The starting design is an 87-residue minibinder that lays its first helix and two strands against a largely helical face of its target, a RelE/ParE family toxin from a type II toxin-antitoxin system of Bacillota.

Target sequence: MMDTFSVVFYETLSGDKPAKVFLNELSDKQRAKTIRDLKILELYGNRLREPQSKYLEEGIYELRTKQGSNISSILYFFFVGKCIVLTNGFVKKSMKTPKDAITLAVKYKKDYIERYR

Starting binder: EKSEEDKLLESAKEVNEKSDKILDAIEIKDIVIYDISAGIKYDEKTGKLKLTLSFSLKNKNGKVKDFEITSGDDVDKLMKKLEKFVQ

The two are predicted to dock like this:
Amino acid sequence: MMDTFSVVFYETLSGDKPAKVFLNELSDKQRAKTIRDLKILELYGNRLREPQSKYLEEGIYELRTKQGSNISSILYFFFVGKCIVLTNGFVKKSMKTPKDAITLAVKYKKDYIERYR
Amino acid sequence: EKSEEDKLLESAKEVNEKSDKILDAIEIKDIVIYDISAGIKYDEKTGKLKLTLSFSLKNKNGKVKDFEITSGDDVDKLMKKLEKFVQ
């Protein structure tokens, strides 16, 4: 079987895990679909492509999970050792990714890399 | 011509779409999904790698059932099995 990636939640210095909080706040149906897509991401890693995963900028990727007219998105980046770090999540009505969410993910990525050099 | 990697990605897209239909049909208030797993299996008949999803379900009567979805599965048949399980 192909080597799988490890999915981890980014944790702020204060101990918050923004992507985990997002996941826990989803409805049961949307959370099940998002966990399904996270399991696929663990298997496929960097092979996962559109429409399920989209590269945004600065090494930030978006995992997209549709539920009705909503899209549940988790932003993530790849780290050494086949590691996928989940930074934050949001719900959107269109394929457009909010700039504030991307800016936050980039900030979290930089913080993570600085702490785990 | 499509590579094995491209065929595996198509399997993921197909399985994702089919599982969406199954999950959308579950009125989740009567079903607990207590495990979700994914694996890539070799299909000897086609000589191809396929994504397989497994959902472990418990209904309101406490009965448990695993639903497996892979590319090529008949969604309507899976839906009928799910409908009986929910009742």

Along the binder's first helix, L8, L9 and A12 gather around target Y44, while D20 and D24 face a basic patch formed by target K29, K33 and R36. The strands add mostly hydrophobic contacts. All structures here are computed, and every effect on binding comes from a calculated interface score rather than an experiment.

## Step 1: L9Q

What happens when L9Q puts a polar side chain in the first helix? Predicted affinity increases, and this becomes the running best. Leucine rested against target Y44; glutamine instead reaches a target loop, hydrogen bonding to Q52 and the backbone of R49. An amide can both donate and accept hydrogen bonds, which probably suits this polar loop.

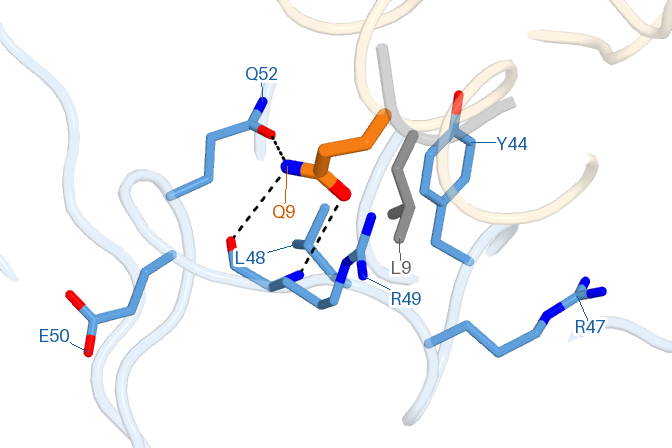
L9Q near target Y44, R49 and Q52, with the old side chain gray, the new one orange and target residues blue. Each close-up shows one of several predicted models, with close polar atoms joined by dashes; a bond that most other predictions lack is treated as absent in the text.

## Step 2: A12T

Is there room for A12T, a helical turn along? The variant scores below the running best. Threonine adds contact with target I40 and a hydrogen bond to target Y44, but binder L8, Q9 and N16 all lose hydrogen bonds. The branched side chain may nudge the helix out of place.

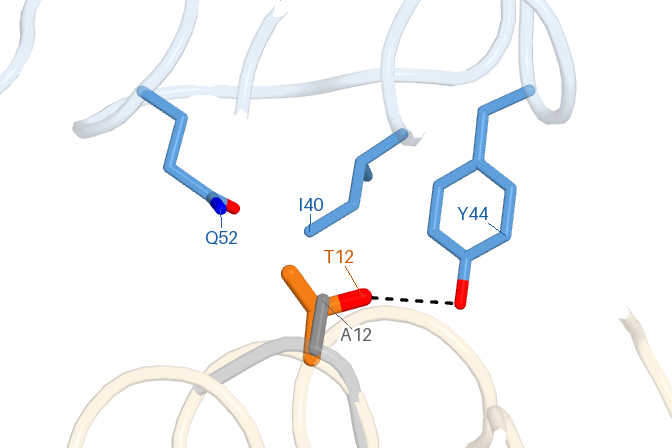
A12T beside target I40, Y44 and Q52.

## Step 3: I26A, I36V, I40F

How do I26A in the helix and I36V and I40F in the first strand fare together? They are predicted to be neutral and are not kept. Valine retains isoleucine's contacts with target A32, I35 and R36. Phenylalanine stays on target Y44 and trades target M2 for L43, while position 26 loses its backbone hydrogen bond to target K29.

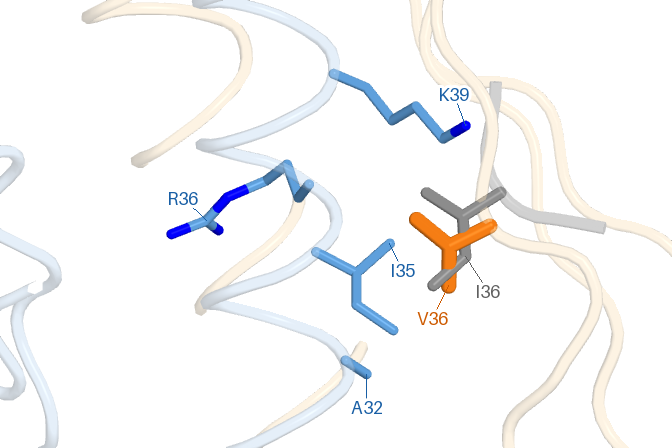
I36V with target A32, I35, R36 and K39.

## Step 4: Q9Y, N16E, I40F

What if I40F comes with Q9Y and N16E instead? Predicted affinity decreases. Tyrosine replaces glutamine's hydrogen bonds with one to the backbone of target E50. Glutamate forms a salt bridge with target R36 but sits near the negative target D37. Either change could be costly, though neither is tested alone.

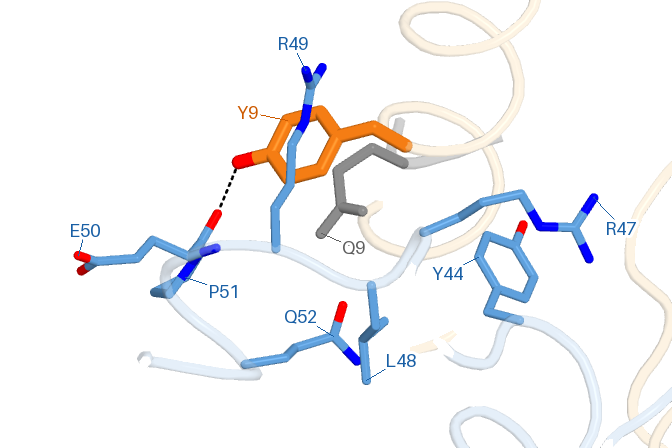
Q9Y beside target R49, E50 and Q52.

## Step 5: I26D

Can the helix take another acid through I26D? This edit is predicted to be deleterious. The backbone hydrogen bond to target K29 disappears, but it also did in the neutral step 3, so the contacts leave the result largely unexplained.

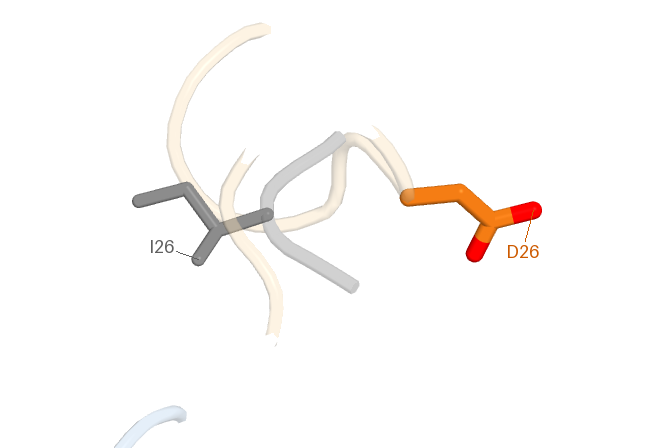
I26D, with the old binder laid onto the new pose and no target residue near enough to draw.

## Step 6: A12T, I40M, L53Q

Does A12T behave differently alongside the strand edits I40M and L53Q? The combination scores far below the running best. Binder L8 and N16 again lose hydrogen bonds, and methionine reaches target L43 but leaves target Y44. Glutamine still touches target R36, though a polar group may sit poorly among the strands' hydrophobic residues. The blame cannot be assigned to one edit.

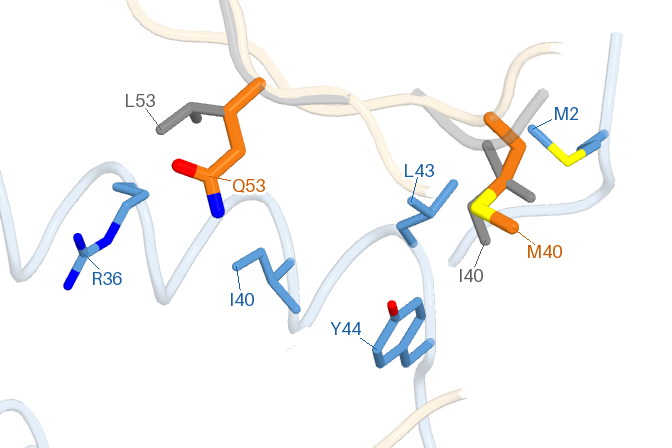
I40M and L53Q with target M2, R36, I40, L43 and Y44.

## Step 7: A38V

What does the extra bulk of A38V do in the first strand? Predicted affinity is about unchanged, so alanine stays. Valine extends the contact from target K39 to target I40 and L43, while binder Q9 loses its hydrogen bond to the target R49 backbone. The gain and loss may cancel.

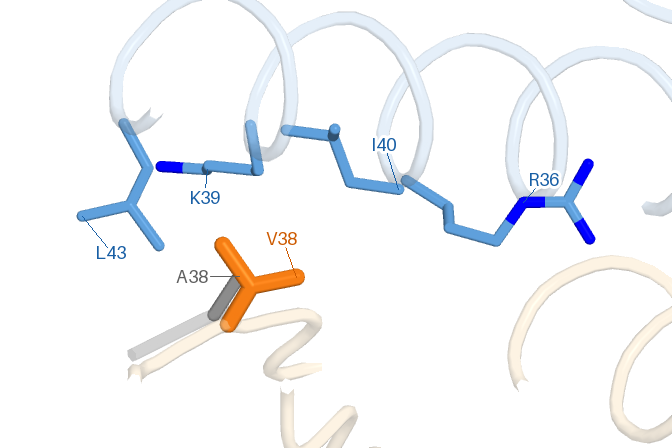
A38V facing target K39, I40 and L43.

## Step 8: E5D

Does shortening an acid near the start of the helix, with E5D, matter? It is expected to reduce affinity. Aspartate turns a simple contact with target R47 into a salt bridge, but farther along the helix, hydrogen bonds to target R36 and K29 are lost. New salt bridges also form with target K29, so added charge pairs alone do not guarantee a better score.

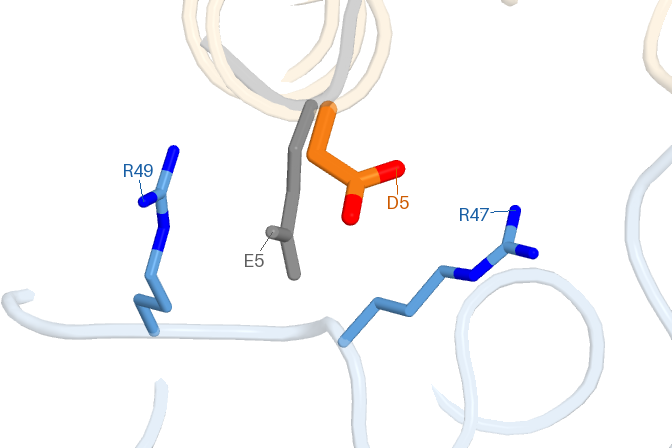
E5D near target R47 and R49.

## Step 9: N16S

How does the middle of the helix respond to N16S? The variant is inferior by the score. Asparagine lay against target R36 and hydrogen bonded to both it and target D37; serine keeps only the backbone bond to R36. It is probably too short to fill this site.

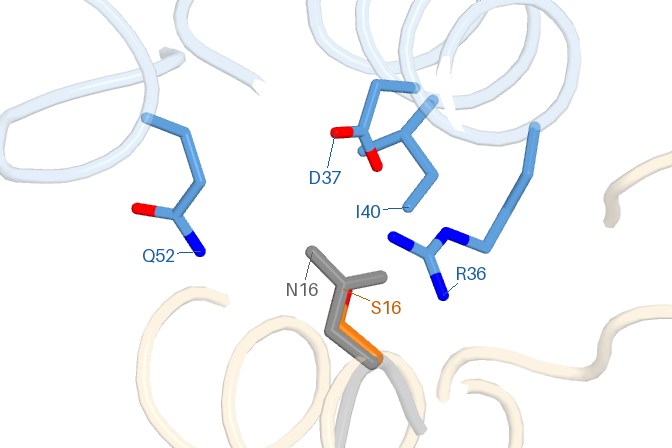
N16S among target R36, D37, I40 and Q52.

## Step 10: L23F

Would an aromatic ring from L23F change things? The score is about level, and leucine is retained. Phenylalanine touches target A32 as well as K33. Salt bridges replace backbone hydrogen bonds around target K29, and binder Q9 loses a hydrogen bond, apparently an even exchange.

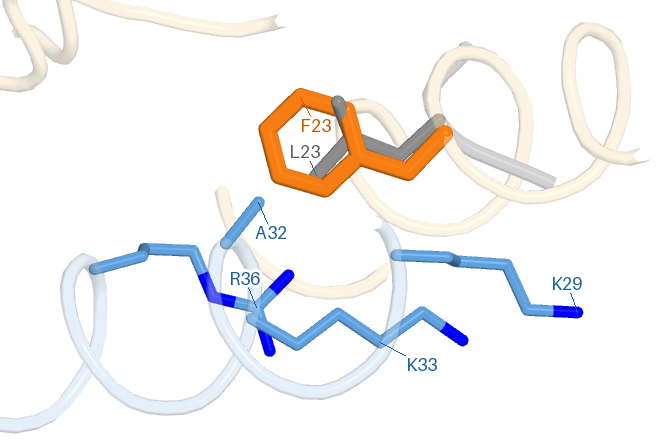
L23F with target K29, A32, K33 and R36.

## Step 11: I36W

What about a much larger ring in the first strand, with I36W? Predicted affinity falls. Tryptophan keeps the contacts with target A32, I35 and R36 and adds K39, but binder N16 loses a hydrogen bond to target R36 and binder I33 leaves target A32. The bulk may disturb the surrounding fit.

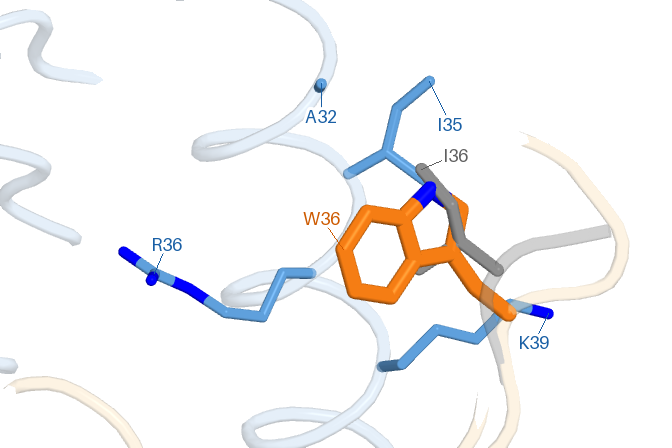
I36W against target A32, I35, R36 and K39.

## Step 12: D20E

Is D20E, which lengthens a helix side chain by one carbon, as mild as it looks? It is predicted to be strongly deleterious. Both acids form salt bridges with target K33 and R36, but with glutamate, binder N16 loses its packing and side-chain hydrogen bond to that arginine. Aspartate may hold R36 where its other partners need it, although the contacts only partly explain so large a drop.

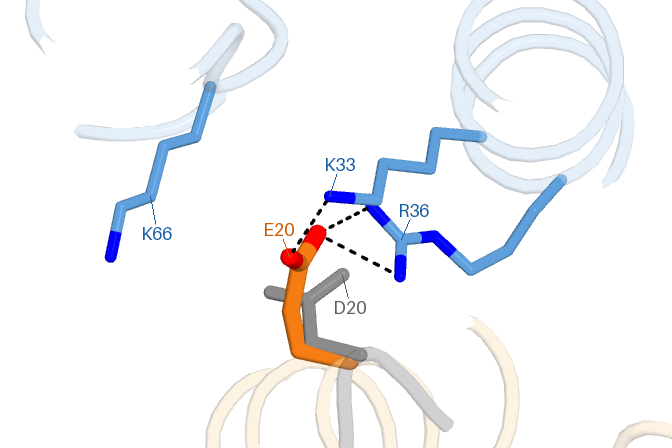
D20E near target K33, R36 and K66.

## Step 13: L8F, N16T, D24Q

How do the helix edits L8F, N16T and D24Q work as a set? They score below the running best. Phenylalanine gains contact with target R47, but threonine lacks asparagine's side-chain hydrogen bonds to target R36 and D37. Uncharged glutamine hydrogen bonds to target K29 and gives up the salt bridge with target K33. These losses plausibly outweigh the added packing.

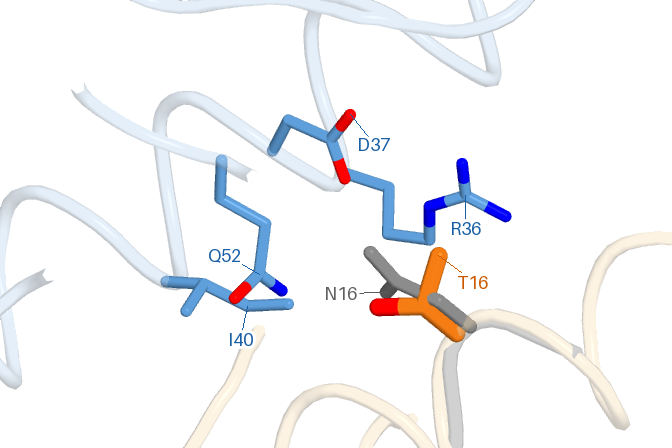
N16T with target R36, D37, I40 and Q52.

## Step 14: I36M

Does the strand accept a flexible side chain through I36M? The edit is predicted to be neutral and is not carried forward. Methionine meets the same target residues as isoleucine: A32, I35 and R36. This surface seems to tolerate different hydrophobic side chains of moderate size.

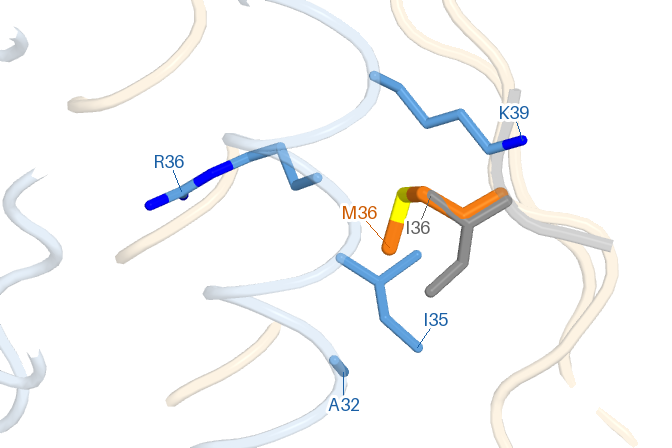
I36M beside target A32, I35, R36 and K39.

## Step 15: D24Y

What follows when D24Y swaps a helix acid for an aromatic ring? Predicted affinity decreases sharply. The variant cannot be placed reliably on the target, so its contacts are unknown. Tyrosine cannot reproduce aspartate's salt bridge with target K33, which may be part of the cause.

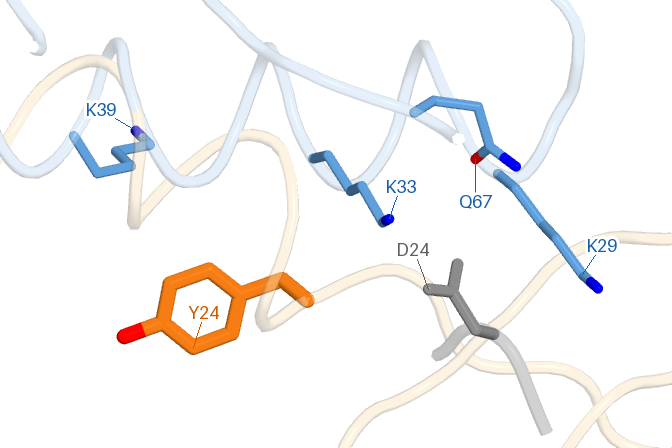
D24Y laid onto the earlier design's pose, near target K29 and K33.

## Step 16: N16I, E27A, I40F

What comes of making the binder more hydrophobic with N16I, E27A and I40F? The set is expected to enhance affinity, and it joins L9Q in the new running best.

Isoleucine gives up asparagine's side-chain hydrogen bonds but nestles against target R36, I40 and Q52, probably exploiting the nonpolar stems of the arginine and glutamine. Alanine touches target K29, where glutamate had no steady contact, and binder D24 gains a salt bridge to that lysine. Phenylalanine covers target L43 and Y44, leaving target M2. None of these edits is tested alone, so the credit belongs to the group.

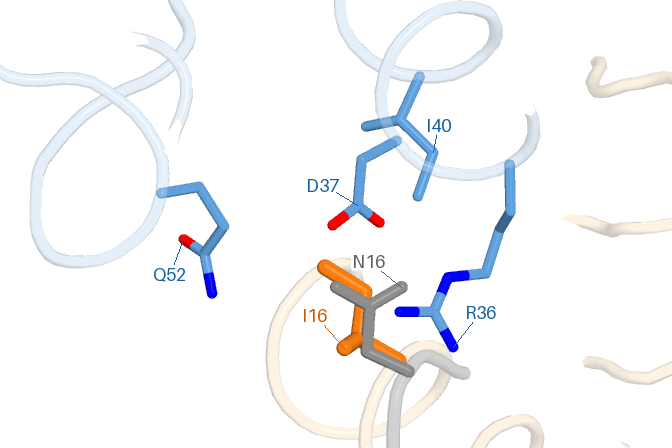
N16I among target R36, D37, I40 and Q52.

## Step 17: E5D, G39R, K81Q

How does E5D fare on this background, joined by G39R in the first strand and K81Q in the second helix? The variant scores about the same and is set aside. Aspartate again pairs with target R47. Arginine only grazes target L43, as glycine did, and position 81 has no lasting target contact either way.

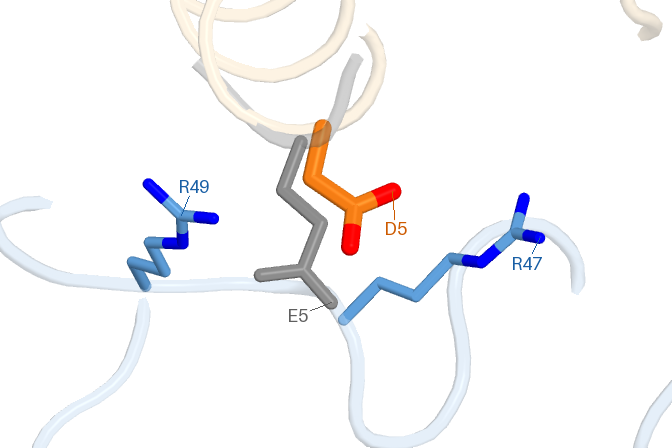
E5D beside target R47 and R49.

## Step 18: I16V, D20E, D24E

Can the helix absorb the conservative edits I16V, D20E and D24E? The result is far inferior by the score, and its modelled position is too uncertain to read contacts from. The original residues engaged target R36, and K29 and K33 beside it. D20E was very costly alone and is a likely contributor, but the other edits may matter too.

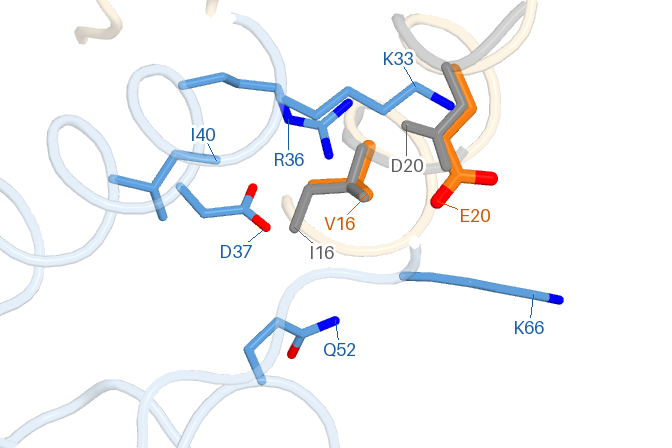
I16V and D20E laid onto the earlier design's pose, with target K33, R36, I40 and Q52.

## Step 19: N61K

Does a positive charge in a binder loop, from N61K, register? Predicted affinity holds about steady, and the edit is not kept. Neither side chain makes a stable contact with the target, which probably explains the indifference.

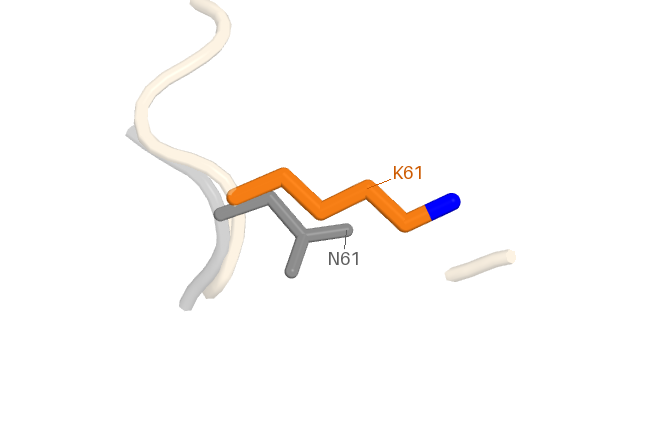
N61K, with no target residue close enough to draw.

## What the target wants

The best design overall comes from step 16. It carries L9Q, N16I, E27A and I40F, scores far above the start and has a confidently predicted interface.

Final binder: EKSEEDKLQESAKEVIEKSDKILDAIAIKDIVIYDISAGFKYDEKTGKLKLTLSFSLKNKNGKVKDFEITSGDDVDKLMKKLEKFVQ

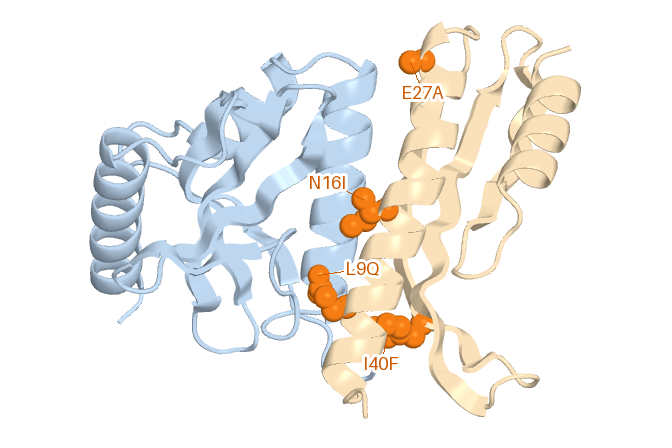
The final complex, with the target pale blue, the binder pale orange and the side chains that differ from the start as orange spheres.

The predictions favor a helix with short acids at binder positions 20 and 24, facing target K29, K33 and R36. Toward its other end, they favor glutamine at 9 to hydrogen bond with the target's R49 to Q52 loop, and a small alanine at 12 beside target Y44. At binder position 16, asparagine outscores serine, and isoleucine does best when accompanied by A27 and F40.

On the strands, the favored design is hydrophobic: a medium-sized side chain at binder position 36, F40 over target L43 and Y44, and L51, L53 and F55 along target Y44, I40 and R36.

The predictions argue against lengthening binder D20, replacing D24 with tyrosine, or placing threonine at 12, aspartate at 26 or tryptophan at 36. Aspartate at 5 offers no predicted gain. A new contact is worth judging by what the rest of the interface gives up to make it.